Side-chain swaps in an antibody against an Icd-like protein

The target was the host cell division inhibitor Icd-like protein from Enterobacterales: MSNITTAPQRFTFLFLAVVRANPQAHPHREQITAISEREARSLLAGRFVLVFAGRLPVLGEIHA

The starting antibody Fv, numbered sequentially along each chain, was: VH: QVQLVQSGAEVKKPGSSVKVSCKASGGSSSIGYGVISWVRQAPGQGLEWMGGIIPGLDYTNYAQKFQGRVTITADESTSTAYMELSSLRSEDTAVYYCARRGSDGGMDVWGQGTTVTVSS VL: DIQMTQSPSSVSTSVGDRVTITCRASQDIEDKLAWYQQKPGKAPKLLIYDADNLESGVPSRFSGSGSGTDFTLTISTLQPEDFATYYCQQTFDWPATFGGGTKVDIK

Here is the predicted structure of the unmutated complex.
């Protein structure tokens, strides 16, 4: 019997975002594919203040 | 700071609907900059997440148990969220809370609760 | 849906005691766990977010730990105002499910 190592599951993370450089801007959608919310936030947080809105498998959409 | 104020207590008959409001006031935050969730608690029971809305994305999500019976909406111009529960049963007797989740996770602001009593 | 199993369901204890409450998730939720305190007739109050971050204004006798599936809330030296019911909640994904609660009562 062999040991099988699988890659971490990836998700598309959806955020409500406000541009840090312009706090008067309307909130908008940002999304990014990552293995964790921490990774997703690290890629976007320099540009945006983020509120987590959902995660979808790589081929899916966020559903109600 | 931000406060959530809910509509008053309601007594309902089985089969009817109830619509509870949740108005955000104070502070610098509008309802559009967060996630508003609805949580209920039956007498002597625990907390039950019902659904939530992200008004800034026009996005809602409902717990499977309530799918088809609950509708959550928001009006950003009045900073008010609403939860409507239809086809009421006696098991729906509970205190209904709205709560906000900010960027840091966790539900850090809660409404005072709205008691809904369903009896024949 | 992610199931949250909280234990014990109740504990009888005394002022000054150390209280430990556990919460287990049915799948890996990273550190996305919150703890709440609720007193009778009141809305819940956030104590801890992201497993181990103390909410502003919460006394330092409260602490949280854990990641993955197993999480713990600790009250190091119980005070009279800490008799309440405590809930965990996963904030990893929707629906954001709660644990069943732990009632902390005076012995």
């Amino acid at each position: 019997m062999s040991n099988i190592t699988t890659a971490p599951q990836r998700f598309t993370f959806l955020f409500l975002a406000v541009v840090r450089a312009n706090p008067q801007a309307h909130p908008h959608r940002e999304q990014i594919t990552a293995i964790s919310e921490r990774e997703a936030r690290s890629l976007l947080a320099g540009r945006f203040v983020l509120v987590f809105a959902g995660r979808l498998p790589v081929l899916g959409e966020i559903h109600a | 700071q931000v406060q959530l104020v809910q509509s008053g207590a309601e007594v309902k008959k089985p089969g009817s609907s109830v619509k509870v409001s949740c108005k955000a006031s104070g502070g610098s935050s509008s309802i559009g900059y967060g996630v508003i969730s609805w949580v209920r608690q039956a007498p002597g029971q625990g907390l039950e997440w019902m659904g939530g809305i992200i008004p800034g994305l026009d996005y809602t999500n409902y717990a499977q148990k309530f799918q088809g019976r609950v509708t959550i909406t928001a009006d950003e111009s009045t900073s008010t969220a609403y939860m409507e529960l239809s086809s009421l049963r006696s098991e729906d007797t509970a205190v209904y809370y709205c709560a906000r989740r900010g960027s840091d996770g966790g539900m850090d602001v809660w409404g005072q609760g709205t008691t809904v009593t369903v009896s024949s | 849906d992610i199931q949250m199993t909280q234990s014990p369901s109740s504990v009888s204890t005394s002022v000054g005691d150390r209280v430990t409450i556990t919460c287990r998730a049915s799948q890996d939720i990273e550190d996305k766990l919150a703890w709440y305190q609720q007193k009778p007739g009141k809305a819940p109050k956030l104590l801890i977010y992201d497993a181990d971050n103390l909410e502003s204004g919460v006394p330092s006798r409260f602490s949280g730990s854990g990641s993955g599936t197993d999480f713990t809330l600790t009250i190091s030296t119980l005070q009279p105002e800490d008799f309440a019911t405590y809930y965990c909640q996963q904030t990893f994904d929707w629906p954001a499910t709660f644990g069943g609660g732990t009632k902390v009562d005076i012995k």

All structures and binding effects described here were predicted by computation, and none was measured.

The first mutant carried heavy-chain Y33D in CDR-H1 and was predicted to impair binding. Tyr33 had rested against target Pro27, a common pairing of two rings. With aspartate there, the antibody could not be placed reliably on the target, perhaps because a short, charged side chain suited that nonpolar spot poorly. The starting design remained the incumbent.

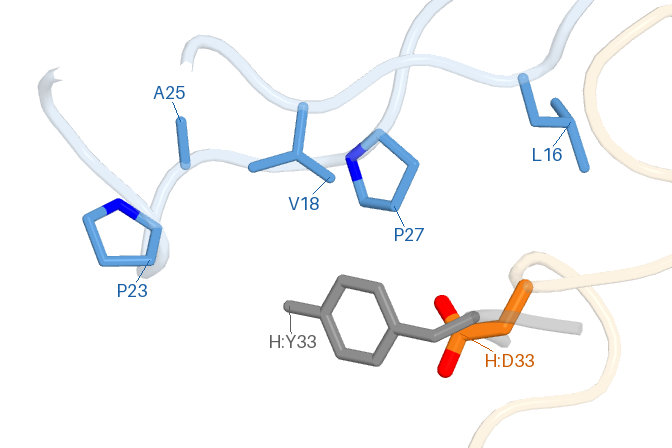
Heavy-chain Y33D near target Val18, Ala25 and Pro27, with the old side chain gray, the new one orange and target residues blue. In every panel, a dashed line is a polar contact in that particular model; a bond that most other predictions lack is treated as absent in the text.

Heavy-chain G34K, G102Y and S103L together were predicted to diminish binding and were dropped. Gly34 in CDR-H1 had grazed target Leu16. In CDR-H3, Gly102 had brushed target Val51, and the Ser103 backbone had hydrogen-bonded to target Arg41. No dependable complex emerged. Replacing glycines adds bulk and restricts the backbone, which may have mattered, but no single swap could be blamed.

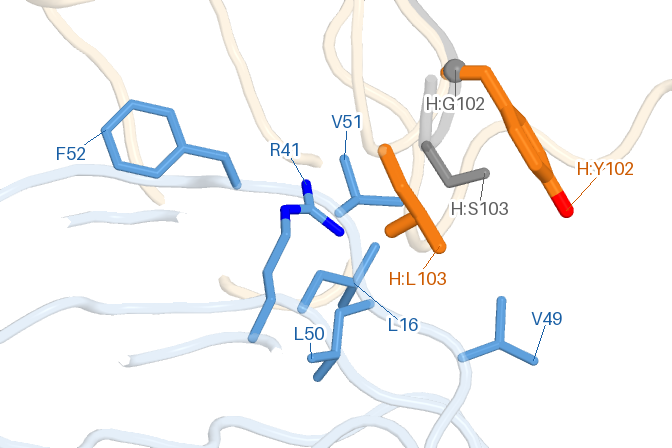
Heavy-chain S103L and G102Y laid onto the earlier pose, near target Arg41, Val49, Val51 and Phe52.

Pairing heavy-chain S103E with light-chain E30G was predicted to be damaging, so the incumbent stayed. Light-chain Glu30 in CDR-L1 had touched target Ser36 and formed a salt bridge with target Arg55, which glycine could not do. The heavy-chain swap would also have put a charge near the nonpolar target stretch from Val49 to Val51. Either explanation was tentative, since the mutant's placement was uncertain.

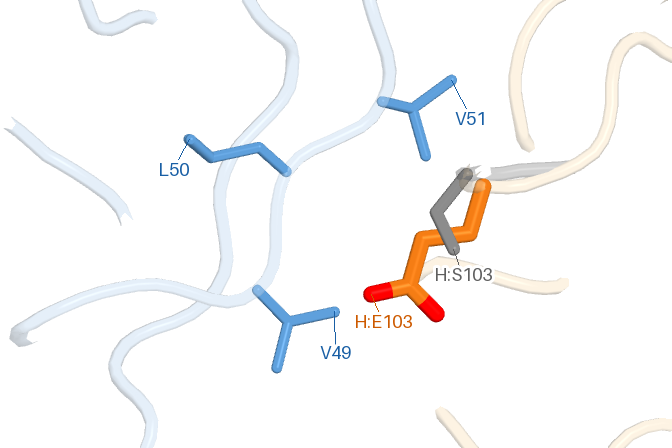
Heavy-chain S103E beside target Val49, Leu50 and Val51.

Heavy-chain Y33M was predicted to be tolerated, with binding essentially unchanged. Methionine gave up the contact with target Pro27 and found no stable partner, while heavy-chain Ile31 settled against target Val51, possibly in compensation. The swap was not kept.

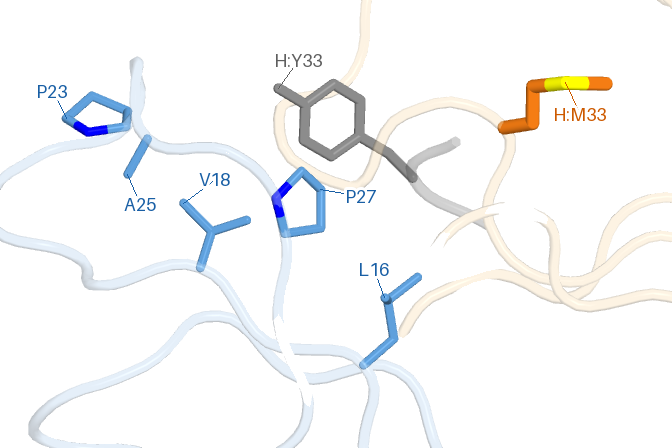
Heavy-chain Y33M near target Val18, Ala25 and Pro27.

Light-chain W94F and A96F, both in CDR-L3, were predicted to improve binding. Trp94 had only skimmed target Phe52 and Ala53, whereas Phe94 packed against both. Ala96 had made no lasting contact, but Phe96 reached target Phe52. The two rings plausibly fitted this hydrophobic patch better, though their effects were not separated. Elsewhere, heavy-chain Ser28, Ser29 and Ser30 gained hydrogen bonds to the target loop at Pro23 and Gln24, and light-chain Glu30 lost its salt bridge. This mutant became the incumbent.

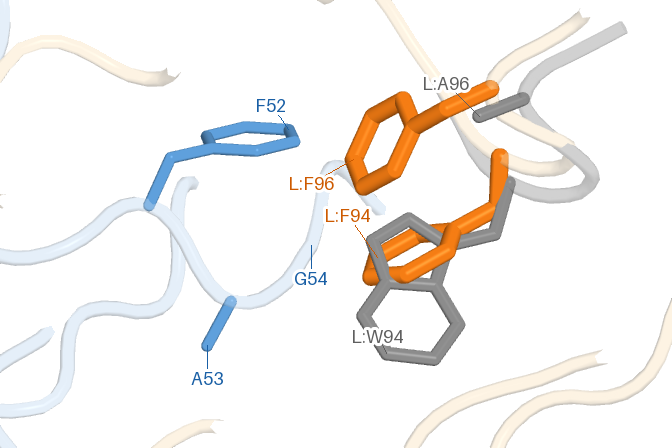
Light-chain W94F and A96F beside target Phe52, Ala53 and Gly54.

A mutant combining heavy-chain I31F and R101M with light-chain F92W was predicted to impair binding severely and was discarded. In the incumbent, heavy-chain Ile31 nestled among target Leu16, Ala17, Val18, Val49 and Val51, and heavy-chain Arg101 hydrogen-bonded to the backbone of target Phe52. Light-chain Phe92 lay against target Arg55 and bonded to it through its own backbone. The mutant had no trustworthy pose, so crowding by the larger rings was only a guess.

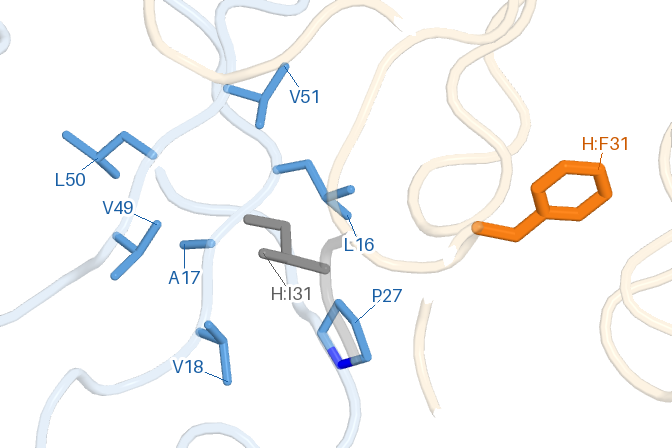
Heavy-chain I31F laid onto the earlier pose, among target Leu16, Val18, Val49 and Val51.

Heavy-chain I31L and L57F with light-chain F92P were predicted to be very damaging, and the incumbent held. Besides altering two of the same sites, this set replaced Leu57 in CDR-H2, which had contacted target Leu14, Leu16 and Arg29. The complex could not be modelled with confidence. Proline may have distorted the backbone that bonded to target Arg55, or either heavy-chain swap may have fitted poorly.

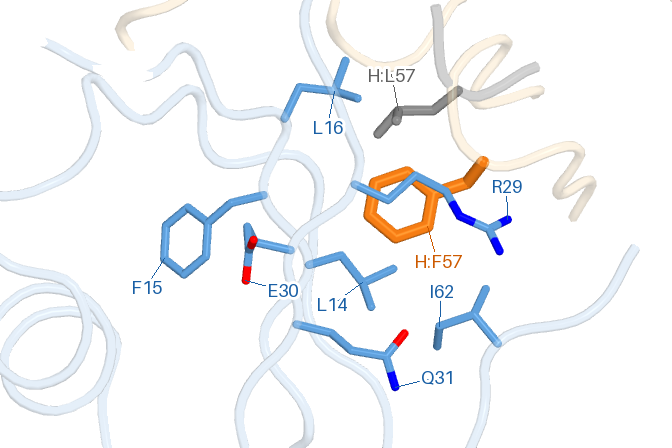
Heavy-chain L57F near target Leu14, Leu16 and Arg29.

Heavy-chain G34K and S103L, now without G102Y, were predicted to diminish binding sharply and were rejected. The light touch of Gly34 on target Leu16 and the bond from Ser103 to target Arg41 gave way to an unresolved interface. A lysine forced against a hydrophobic surface was one plausible cause, although the leucine was never tested apart from it.

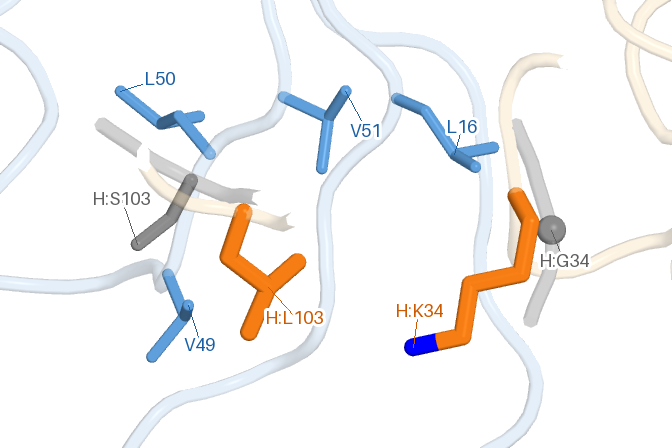
Heavy-chain S103L and G34K near target Leu16, Val49, Leu50 and Val51.

Heavy-chain Y59K, in CDR-H2, was predicted to boost binding greatly. Tyr59 had scarcely reached target Ala53. Lys59 packed against target Leu14 and hydrogen-bonded to the Ala53 backbone. Lysine has a flexible hydrocarbon stem and a tip that donates hydrogen bonds, which probably suited a site offering both a nonpolar side chain and a backbone carbonyl. CDR-H1 also rearranged: its serines lost their bonds to target Pro23 and Gln24, while heavy-chain Tyr33 engaged target Val18, Pro27 and the Ala25 backbone. The swap was carried forward.

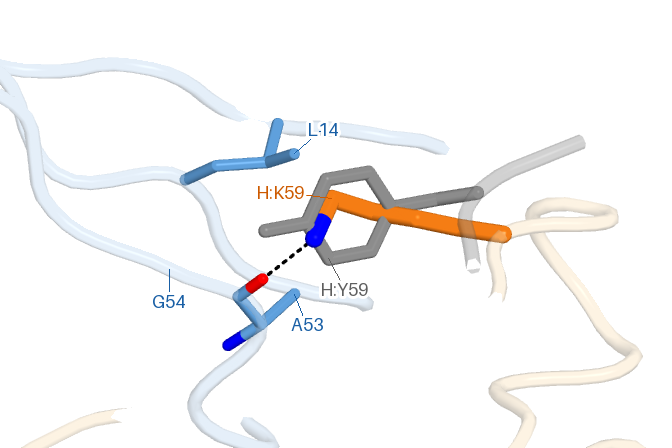
Heavy-chain Y59K beside target Leu14, Ala53 and Gly54.

Together, heavy-chain R101W and light-chain F92L were predicted to impair binding badly, and neither was kept. Arg101 by then only brushed target Val51 and Phe52, whereas Trp101 packed against target Leu16 and Ala53 and bonded to the Phe52 backbone. Light-chain Leu92 still packed and hydrogen-bonded at target Arg55, and also touched Phe52. These contacts did not explain the loss, but they belonged to a different pose, so they were not simple additions to the old interface.

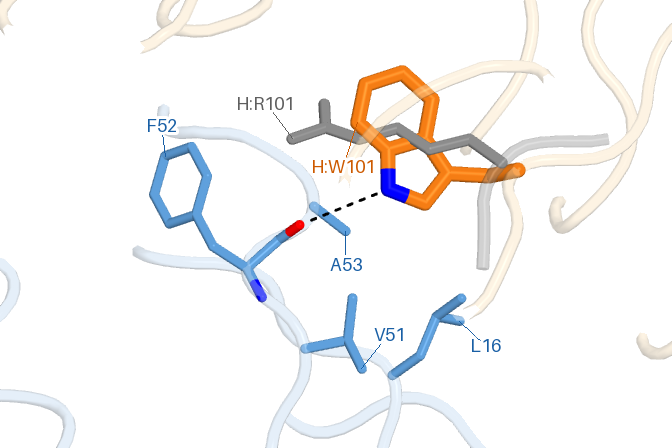
Heavy-chain R101W near target Leu16, Val51, Phe52 and Ala53, with the old binder laid onto the new pose.

Heavy-chain V35L and G105N with light-chain E30D were predicted to be advantageous. In CDR-H3, Asn105 hydrogen-bonded to target Glu37, where glycine had made no stable contact. Heavy-chain Leu35 in CDR-H1 stayed marginal, grazing target Val51. Light-chain Glu30 had contacted target Ser36, the Glu37 backbone and, once again, Arg55, but the shorter Asp30 merely skimmed Ser36. Light-chain Lys32 lost both its salt bridge to target Glu37 and its proximity to the like-charged target Arg41. The new bond and reduced repulsion may have outweighed the losses. All three swaps entered the incumbent, with the credit unassigned.

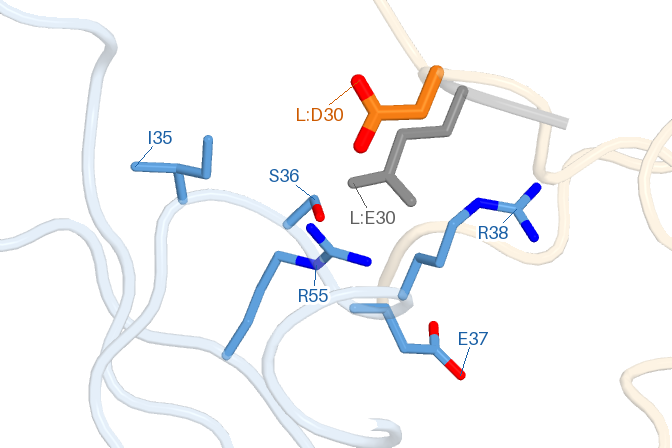
Light-chain E30D near target Ser36, Glu37, Arg38 and Arg55.

Heavy-chain Y33M and S103T plus light-chain N53T were predicted to leave binding about the same and were not adopted. Met33 lost the tyrosine's contacts with target Val18, Ala25 and Pro27. Thr103 kept the backbone bond to target Arg41 and, with its extra methyl group, reached target Val49 and Leu50. Light-chain position 53, in CDR-L2, had no steady partner either way. Heavy-chain Ile31 gained packing on target Val49 and Val51, and light-chain Lys32 regained its salt bridge, so gains and losses perhaps cancelled.

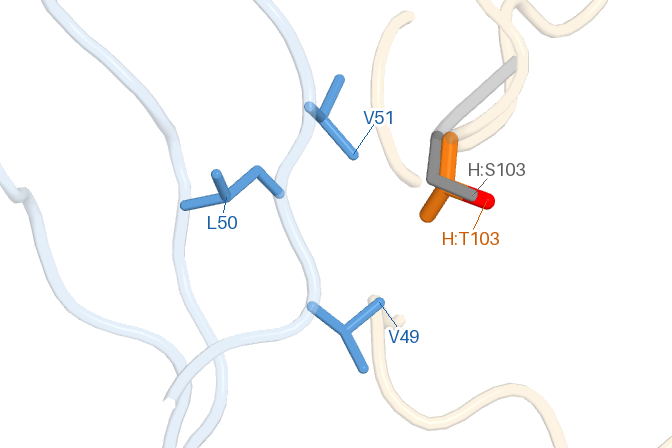
Heavy-chain S103T beside target Val49, Leu50 and Val51.

On their own, heavy-chain Y33M and S103T were predicted to be neutral, leaving the incumbent in place. Met33 again disengaged, and Thr103 touched target Val49 without the bond to Arg41. Heavy-chain Ser30 and Ile31 met target Pro23 and Val51 respectively, and the light-chain Lys32 salt bridge returned. The omitted light-chain swap had apparently mattered little.

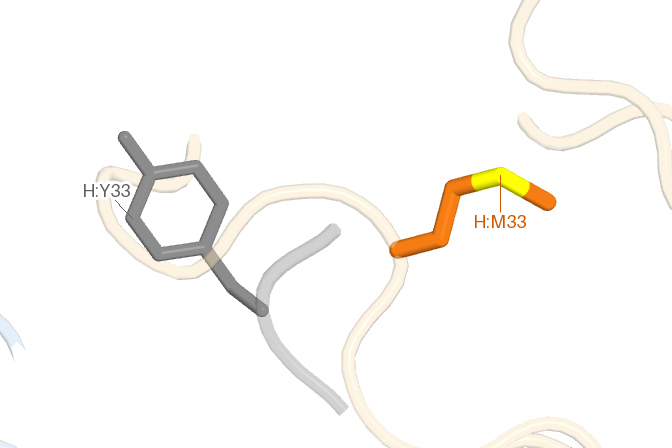
Heavy-chain Y33M with the old binder laid onto the new pose and no target residue close enough to draw.

Combining heavy-chain Y33M with light-chain L33V was predicted to make no appreciable difference, and the pair was set aside. Neither leucine nor valine at that CDR-L1 position held on to the target. As the tyrosine's contacts vanished, heavy-chain Ser30 picked up target Pro23 and heavy-chain Ile31 picked up target Val49 and Val51. CDR-H1 seemed to have more than one comparable way to sit.

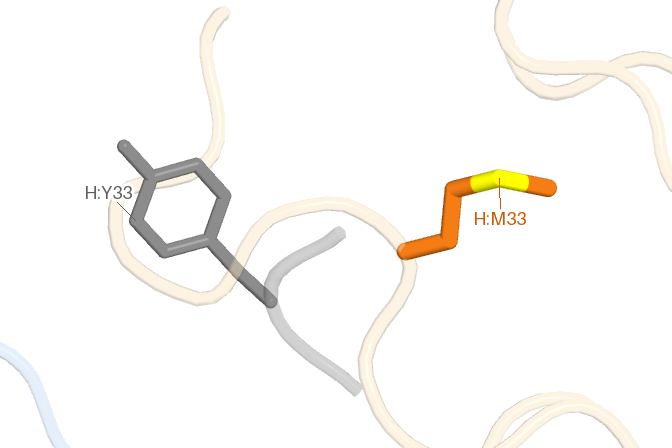
Heavy-chain Y33M, with the old binder overlaid on the new pose and no target residue within drawing range.

Light-chain D30A was predicted to diminish binding, so aspartate stayed. Alanine lost only a faint contact with target Ser36, and light-chain Lys32 regained its bridge to target Glu37, so the contacts did not account for the result. A negative charge near target Arg38 and Arg55 may have helped even without a salt bridge.

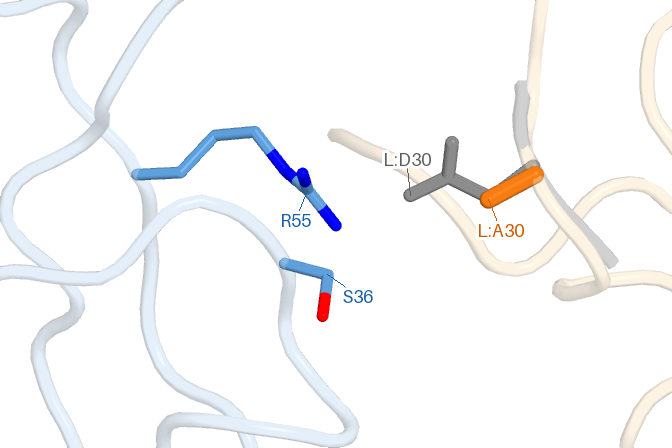
Light-chain D30A near target Ser36 and Arg55.

Heavy-chain L57Y was predicted to be damaging and was not retained. Leu57 had packed against target Leu16 and Arg29. Tyr57 left Leu16, touched target Leu14, Phe15, Arg29 and Ala53, and hydrogen-bonded to the backbones of target Phe15 and Glu30. Meanwhile heavy-chain Tyr33 lost its contacts, and heavy-chain Ser28 and Ser30 bonded to target Gln24 and Pro23. Accommodating the larger ring may have cost more than its new contacts returned.

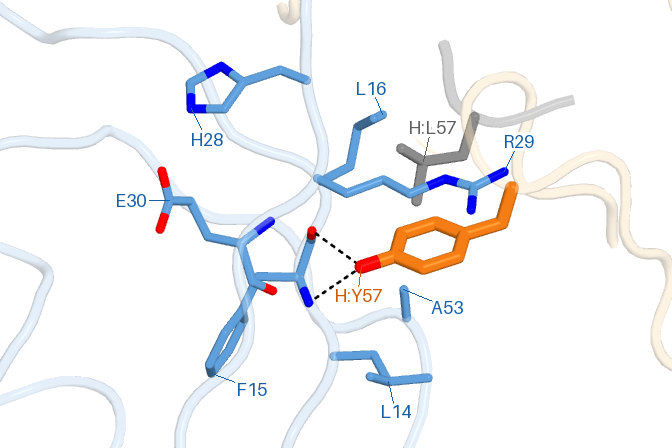
Heavy-chain L57Y among target Leu14, Phe15, Leu16, Arg29 and Glu30.

The best design carried heavy-chain V35L, Y59K and G105N with light-chain E30D, W94F and A96F. Its interface was modelled with confidence, and it was predicted to bind far better than the start.

Its sequence was: VH: QVQLVQSGAEVKKPGSSVKVSCKASGGSSSIGYGLISWVRQAPGQGLEWMGGIIPGLDKTNYAQKFQGRVTITADESTSTAYMELSSLRSEDTAVYYCARRGSDNGMDVWGQGTTVTVSS VL: DIQMTQSPSSVSTSVGDRVTITCRASQDIDDKLAWYQQKPGKAPKLLIYDADNLESGVPSRFSGSGSGTDFTLTISTLQPEDFATYYCQQTFDFPFTFGGGTKVDIK

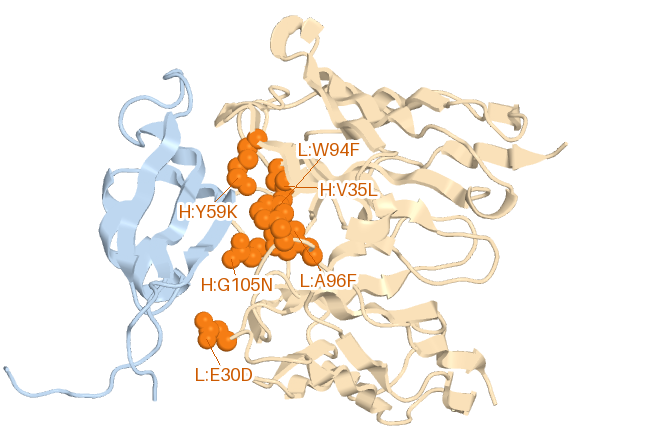
The whole final complex, with the target pale blue, the binder pale orange and side chains that differ from the start as orange spheres.

Overall, the predictions favored nonpolar cover for the target's strands: heavy-chain Ile54 and Leu57 on target Leu16, and light-chain Phe94 and Phe96 on target Ala53 and Phe52. The clearest single gain came from heavy-chain Lys59, which combined packing with a hydrogen bond to the target backbone. Around the target's charged residues, the favored design used heavy-chain Asn105 at Glu37, the heavy-chain Ser103 backbone at Arg41, light-chain Asp31 at Arg38, and light-chain Phe92 and Asp93 at Arg55, with an acidic residue at light-chain position 30.

Heavy-chain position 33 accepted tyrosine or methionine, but the predictions disfavored aspartate there, tyrosine at heavy-chain 57 and alanine at light-chain 30. They also disfavored combinations that enlarged heavy-chain Gly34 and Ser103 together or replaced light-chain Phe92 alongside heavy-chain Ile31 or Arg101, although those swaps were never isolated. Added contacts alone did not ensure better predicted binding.